# Fitting an antibody Fv to a GNAT family acetyltransferase

This site on a GNAT family acetyltransferase from a Lachnospiraceae bacterium mixes greasy and polar chemistry at close quarters. Its N-terminal loop sets methionine and leucine beside histidine and arginine, while nearby strands and helices offer aromatic rings and amides. A binder has to cover the hydrophobic groups without leaving polar ones buried and unpaired.

Target sequence: MIQTDMLHRPNLNYIKKERFTGSLNGLRYAIYKEVRDEEHTVLMACSYPEPFCFEKTPEEQKKYKEFEFSEEGLNEAINWLGSEE

Starting Fv: VH: DVQLQESGPSLVKPSQTLSLTCSVTGDSITNGFSSWIRKFPGNRLEYMGFVFYNGLTQYNPSLKSRISITRDTSKNQYYLDLNSVTTEDTATYYCANNGLAYWGQGTLVTVSA VL: DIVLTQSPATLSVTPGNSVSLSCRASQSVDNELHWYQQKSHESPRLLIKYATESISGIPSRFSGSGSGTDFTLSINSVETEDFGMYFCQQDDGAHPTFGGGTKLEIK

All structures and binding effects described here are computed, and none is measured. Binder residues carry H: for the heavy chain or L: for the light chain, and target residues have no prefix. Numbering runs sequentially along each chain. Each trial is compared with the reference, the best design so far.

## Trial 1: H:Phe52Arg

H:Phe52Arg in CDR-H2 gives a predicted loss. The phenylalanine rests against the target's Ile2, Pro10 and Ile78, whereas the arginine cannot be placed reliably. A charged group probably suits this nonpolar patch poorly.

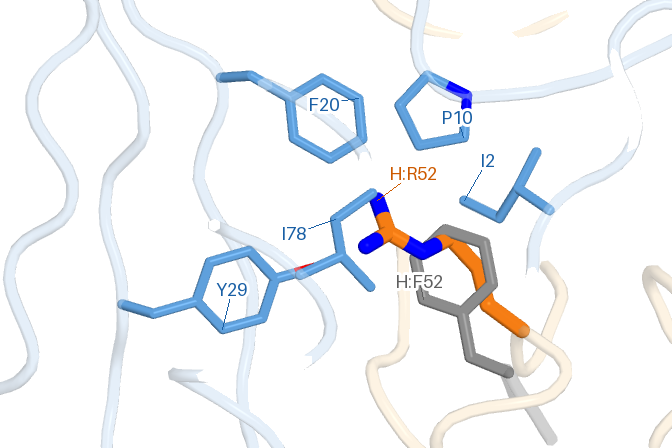
H:Phe52Arg laid onto the earlier pose, with the old side chain gray, the new one orange, and target residues including Ile2, Pro10 and Ile78 blue. In every panel, a dashed line is a polar contact in that particular model; the text follows the consensus of the predictions, so the two can differ.

## Trial 2: H:Asn98Tyr

H:Asn98Tyr in CDR-H3 leaves predicted binding about the same. Both side chains lie against Met6, so the ring seems to add little, and asparagine stays.

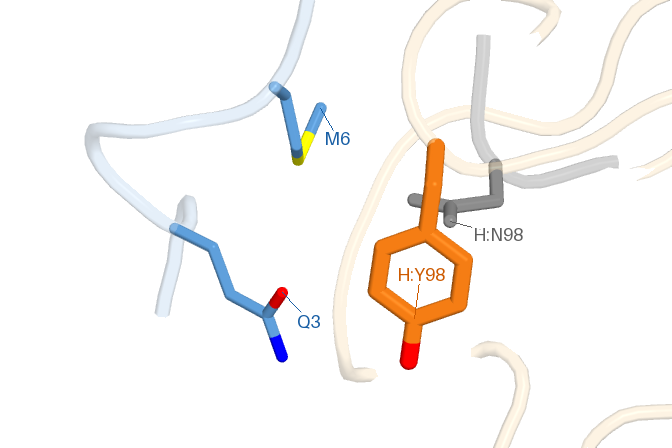
H:Asn98Tyr beside target Gln3 and Met6.

## Trial 3: H:Gly99Pro

H:Gly99Pro, also in CDR-H3, is expected to hurt. Glycine only grazes Leu7 and His8, and the proline's position is uncertain. Proline restricts the backbone and removes its amide hydrogen, either of which could matter this close to the target's loop.

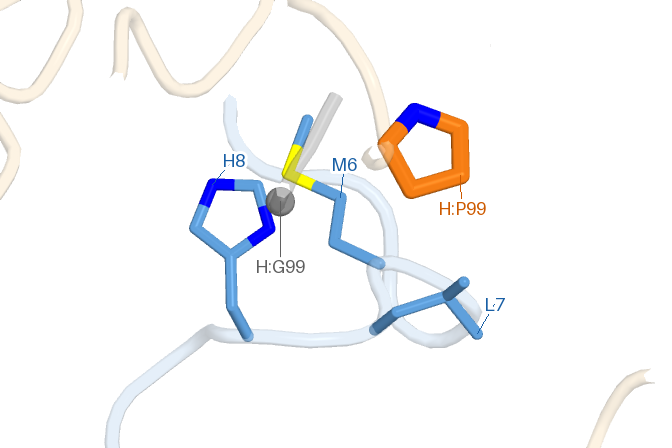
H:Gly99Pro with target Met6, Leu7 and His8.

## Trial 4: L:Glu32Tyr

With L:Glu32Tyr in CDR-L1, the modelled interface improves, and the variant becomes the reference. Glutamate's hydrogen bond to Asn11 gives way to a ring lying against both Asn11 and Asn13. L:Asp30 and L:Asp92 also gain hydrogen bonds to Asn13, suggesting that tyrosine helps seat the neighboring loops around these amides.

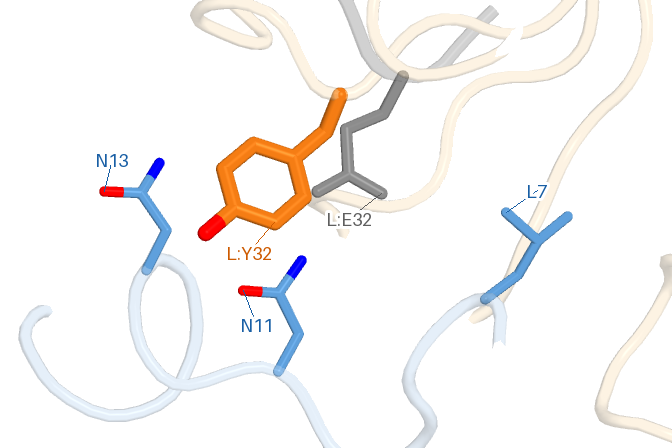
L:Glu32Tyr with target Leu7, Asn11 and Asn13.

## Trial 5: L:Asp92Glu

L:Asp92Glu in CDR-L3 is predicted to destabilize the complex. Glutamate keeps the hydrogen bond to Asn13 and the salt bridge to Lys17, but loses aspartate's close packing with Asn13. Since the charge is unchanged, the extra length is the likely problem.

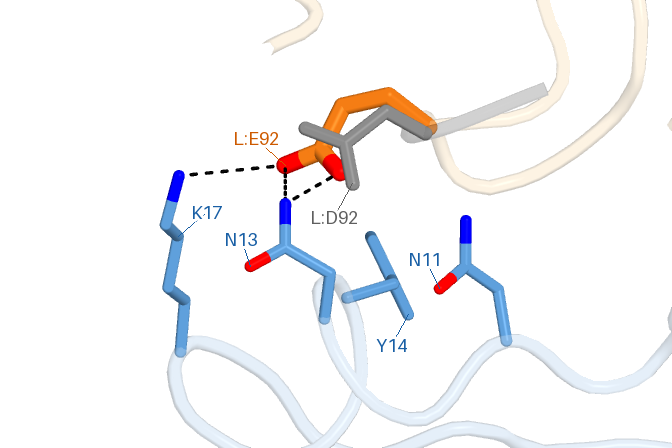
L:Asp92Glu near target Asn13 and Lys17.

## Trial 6: L:Tyr32Asn

A predicted loss follows L:Tyr32Asn. The short amide hardly reaches Asn11 and Asn13, which tyrosine covers. Together with the original glutamate, this suggests that a broad surface serves better here than polarity alone.

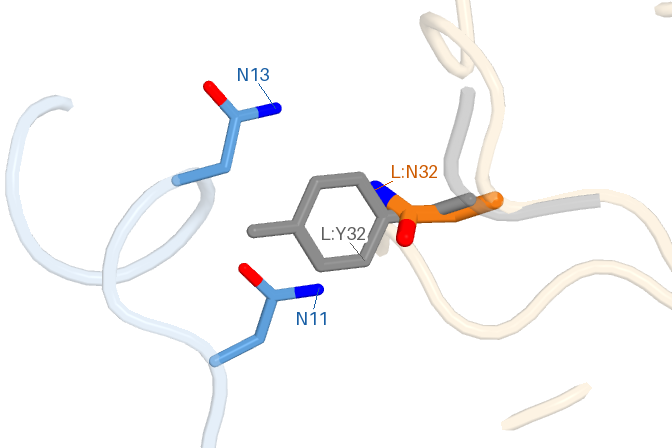
L:Tyr32Asn beside target Asn11 and Asn13.

## Trial 7: H:Asn31Ile

H:Asn31Ile in CDR-H1 is predicted to be roughly neutral and is not kept. Asparagine skims Met1, Gln3 and Met6, while isoleucine settles against Met1. Elsewhere L:Lys49 loses contact with Leu7, which may offset any benefit.

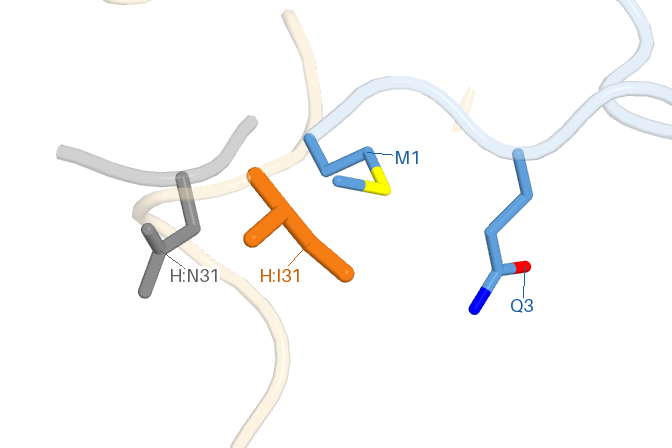
H:Asn31Ile with target Met1 and Gln3.

## Trial 8: L:His95Pro

The modelled interface deteriorates with L:His95Pro in CDR-L3. Histidine makes only glancing contact with Arg9, and the proline has no dependable placement. The cost may lie in loop shape, since the edit puts a second proline directly before L:Pro96.

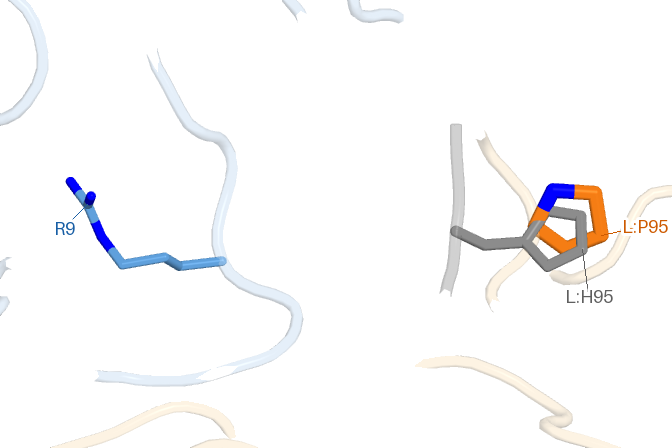
L:His95Pro near target Arg9.

## Trial 9: H:Phe50Glu

H:Phe50Glu in CDR-H2 brings a predicted gain and is carried forward. Phenylalanine touches Arg9 and Phe20, whereas glutamate has no persistent target partner at this stage. However, H:Phe52 now reaches Phe20 and H:Tyr53 reaches Ile78. Removing the ring may let these neighbors settle, and an acid may complement nearby His8 and Arg9.

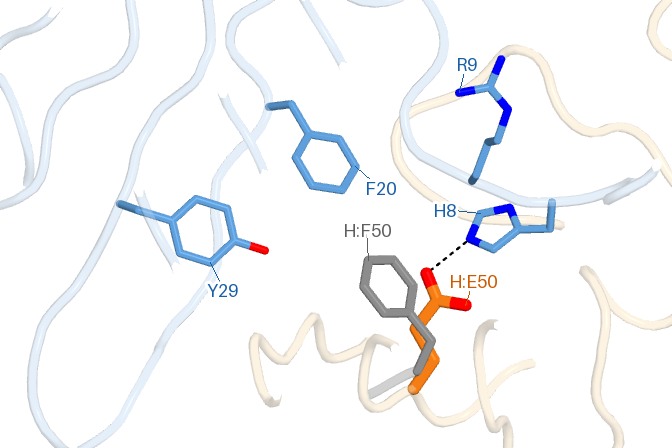
H:Phe50Glu with target His8, Arg9, Phe20 and Tyr29.

## Trial 10: H:Phe33Trp

H:Phe33Trp in CDR-H1 is expected to hurt. Tryptophan retains phenylalanine's contacts with Met6 and Arg9 and adds a hydrogen bond to the Arg9 backbone, but gives up Ile2. Accommodating the larger ring may cost more than the bond returns.

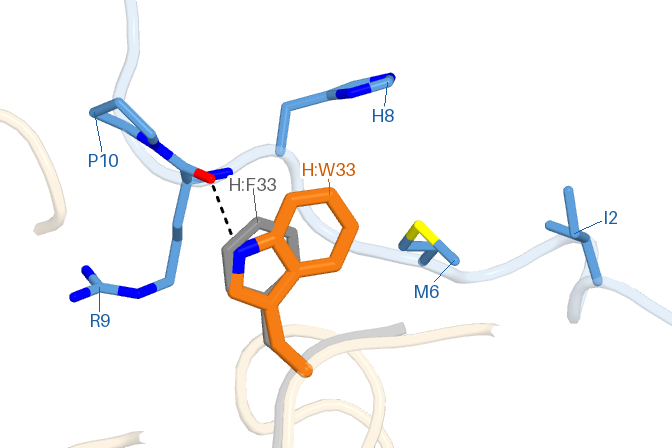
H:Phe33Trp among target Ile2, Met6 and Arg9.

## Trial 11: H:Gly55Asn

H:Gly55Asn in CDR-H2 produces a predicted loss. Glycine brushes Leu24, and asparagine adds only faint contact with Asn25 and Glu85. These contacts do not explain the result, though the loop may need glycine's backbone freedom.

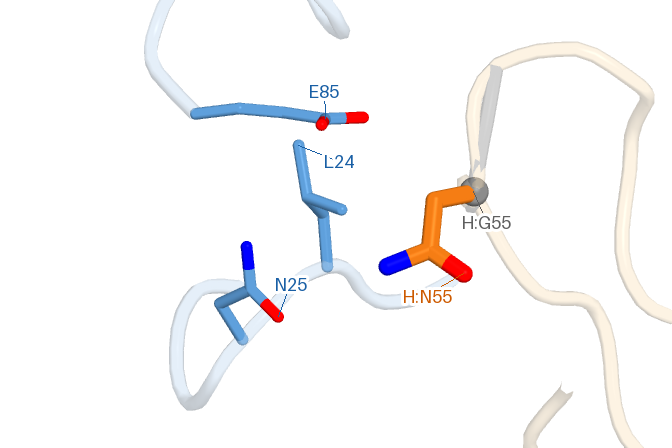
H:Gly55Asn near target Leu24, Asn25 and Glu85.

## Trial 12: L:Ala94Asp

L:Ala94Asp in CDR-L3 is predicted to destabilize the complex. Both residues sit against Tyr14, and the aspartate's backbone adds a hydrogen bond to Arg9, so the contacts show no obvious penalty. One possibility is repulsion within a loop that already carries L:Asp91 and L:Asp92.

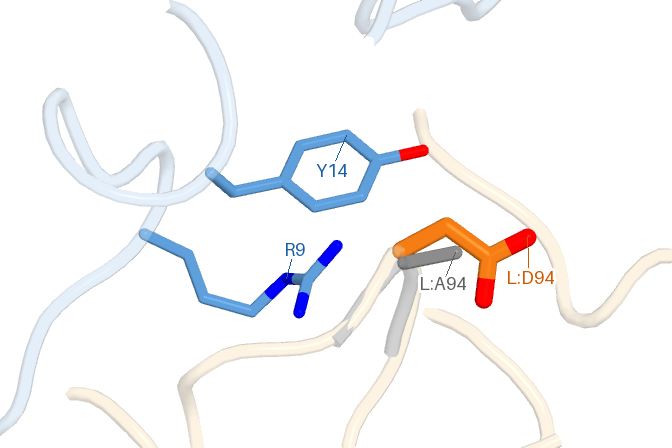
L:Ala94Asp with target Arg9 and Tyr14.

## Trial 13: H:Asn54Gln and H:Thr57Ile

When H:Asn54Gln and H:Thr57Ile enter CDR-H2 together, the modelled interface deteriorates. Glutamine trades asparagine's hydrogen bond to the Ile78 backbone for packing with that residue and a bond to Asn79, while H:Tyr53 loses its own bond to Asn79. Isoleucine keeps the main-chain bonds to Ser23 and Tyr29, but replaces threonine's side-chain bond to the Ser23 backbone with nonpolar contact. Either edit could be responsible.

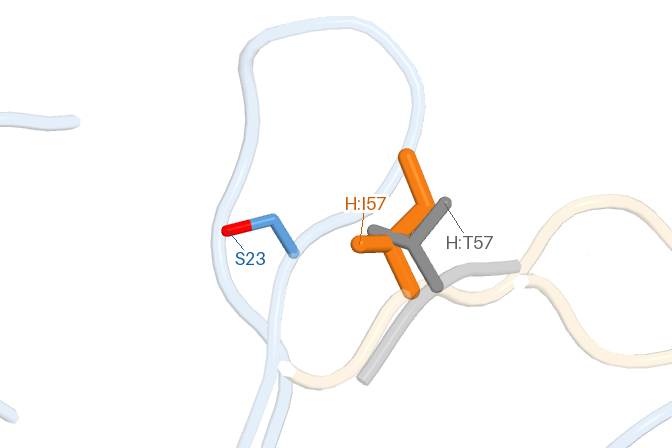
H:Thr57Ile beside target Ser23.

## Trial 14: H:Gln58His and L:Asp92Asn

H:Gln58His and L:Asp92Asn together are predicted to stabilize the complex, and both join the reference. In CDR-H2, histidine preserves glutamine's contact with Phe20 and adds a hydrogen bond to the Thr21 backbone. In CDR-L3, asparagine exchanges the Lys17 salt bridge and Asn13 hydrogen bond for a bond to Asn11 and packing against Asn13. The salt bridge appears dispensable, although neither edit can be credited alone.

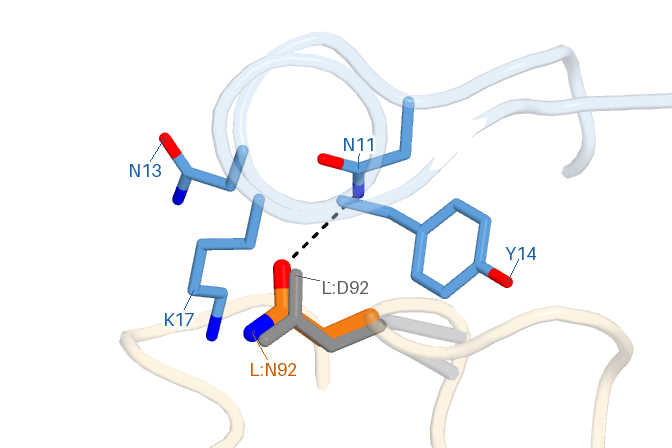
L:Asp92Asn with target Asn11, Asn13 and Lys17.

## Trial 15: L:Ala94Asp

On this reference, L:Ala94Asp is expected to help and is kept. Like alanine, aspartate touches Tyr14. Elsewhere L:Asp91 gains a hydrogen bond to the Arg9 backbone and H:Tyr53 meets Met1 and Ile2, while H:Phe33 loses Arg9. Only H:His58 and L:Asn92 distinguish this background from that of trial 12, so removing the acid at L:92 plausibly makes room for one at L:94.

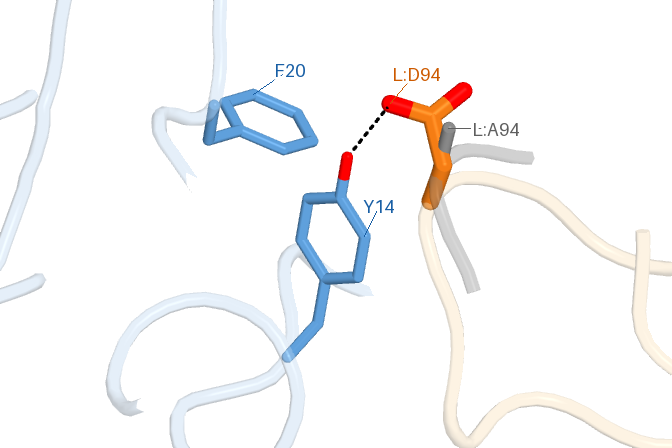
L:Ala94Asp with target Tyr14 and Phe20.

## Trial 16: H:His58Asn

H:His58Asn causes a large predicted loss. Asparagine keeps both the Phe20 contact and the Thr21 backbone bond, so local contacts do not account for it. Farther away, L:Asp91 loses its bond to Arg9 and L:Asn92 loses its Asn11 bond and Asn13 packing, although H:Phe33 regains Arg9 and L:Tyr32 regains Asn11 and Asn13. The histidine ring may help set how both chains sit on the target.

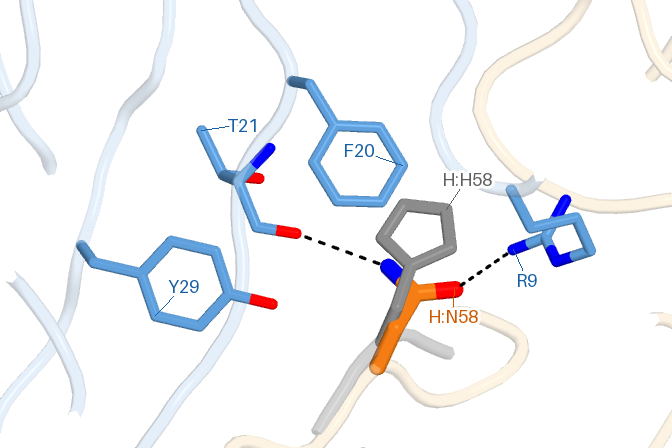
H:His58Asn near target Phe20 and Thr21.

## Trial 17: H:Phe33Trp

Repeated on the current reference, H:Phe33Trp again gives a predicted loss. Tryptophan adds Arg9 to phenylalanine's contacts with Met6 and Pro10, but H:Tyr53 loses Ile2. An Ile2 contact disappears in both single-edit trials, hinting that the indole disturbs the fit around the target's N-terminus.

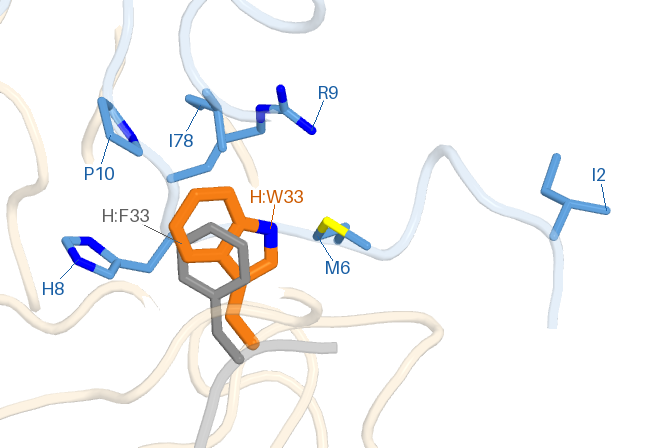
H:Phe33Trp among target Ile2, Met6, Arg9 and Pro10.

## Trial 18: H:Phe33Trp and H:Glu50Phe

With H:Phe33Trp and H:Glu50Phe combined, the modelled interface deteriorates sharply. Tryptophan extends beyond Met6 and Pro10 to Ile2, His8 and Arg9, and bonds to the His8 backbone. The restored phenylalanine touches Phe20 but cannot replace the hydrogen bond that H:Glu50 now makes to His8. H:Gly99 and L:Asp91 also lose their bonds to the backbones of His8 and Arg9, respectively. The loss exceeds that from tryptophan alone, suggesting that glutamate and these polar contacts outweigh extra aromatic packing.

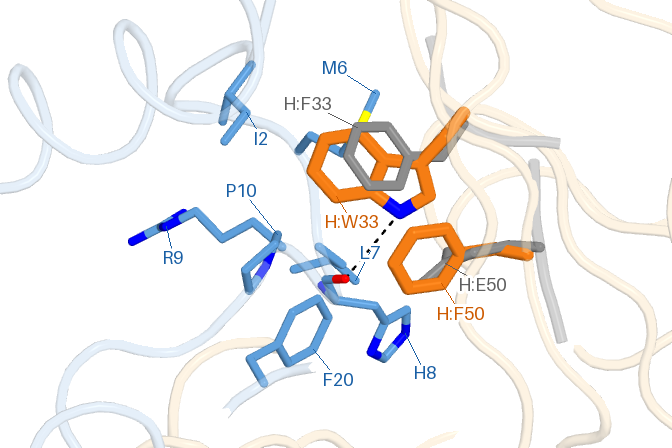
H:Phe33Trp and H:Glu50Phe with target Met6, His8, Arg9 and Phe20.

## The design with H:Phe50Glu, H:Gln58His, L:Glu32Tyr, L:Asp92Asn and L:Ala94Asp

The best design overall is the reference from trial 15. Its five edits give a large predicted gain over the start, and its interface is modelled with confidence.

Final Fv: VH: DVQLQESGPSLVKPSQTLSLTCSVTGDSITNGFSSWIRKFPGNRLEYMGEVFYNGLTHYNPSLKSRISITRDTSKNQYYLDLNSVTTEDTATYYCANNGLAYWGQGTLVTVSA VL: DIVLTQSPATLSVTPGNSVSLSCRASQSVDNYLHWYQQKSHESPRLLIKYATESISGIPSRFSGSGSGTDFTLSINSVETEDFGMYFCQQDNGDHPTFGGGTKLEIK

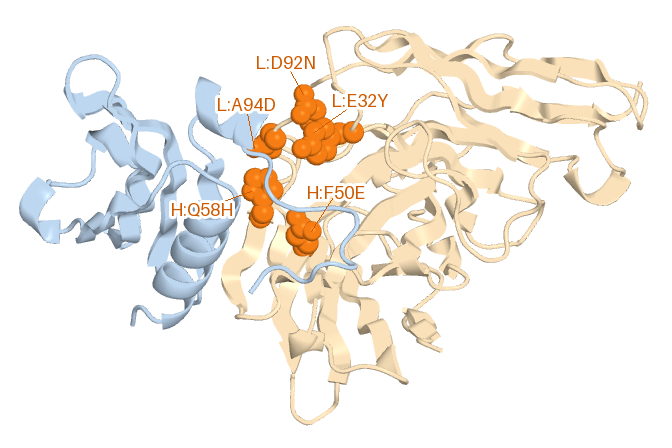
The whole final complex, with the target pale blue, the binder pale orange, and side chains that differ from the start as orange spheres.

## What this target wants from a binder

The predictions favor polar partners along the target's N-terminal loop. H:Glu50, L:Asp91 and the H:Gly99 backbone hydrogen-bond to His8, while L:Asn92 and L:Asp30 engage the Asn11 and Asn13 patch. Beside them, L:His34, L:Leu46, L:Lys49 and L:Tyr50 surround Leu7. Tyrosine is preferred at L:32, although its direct contacts do not persist in the final model.

Across the hydrophobic surface, they favor phenylalanine at H:33 against Met6 and Pro10, and at H:52 against Pro10, Phe20 and Ile78. H:Tyr53 covers Met1 and Ile2, and H:Leu56 covers Leu24, Tyr29 and Leu81, though neither is varied here. H:Asn54, H:Thr57 and H:His58 supply hydrogen bonds to the target's backbone.

The predictions disfavor arginine at H:52, tryptophan at H:33, phenylalanine at H:50, asparagine at H:55 or H:58, glutamate at L:92, and proline at H:99 or L:95. Aspartate at L:94 is favored only once L:Asn92 and H:His58 are present, so added charge is best judged together with its surroundings.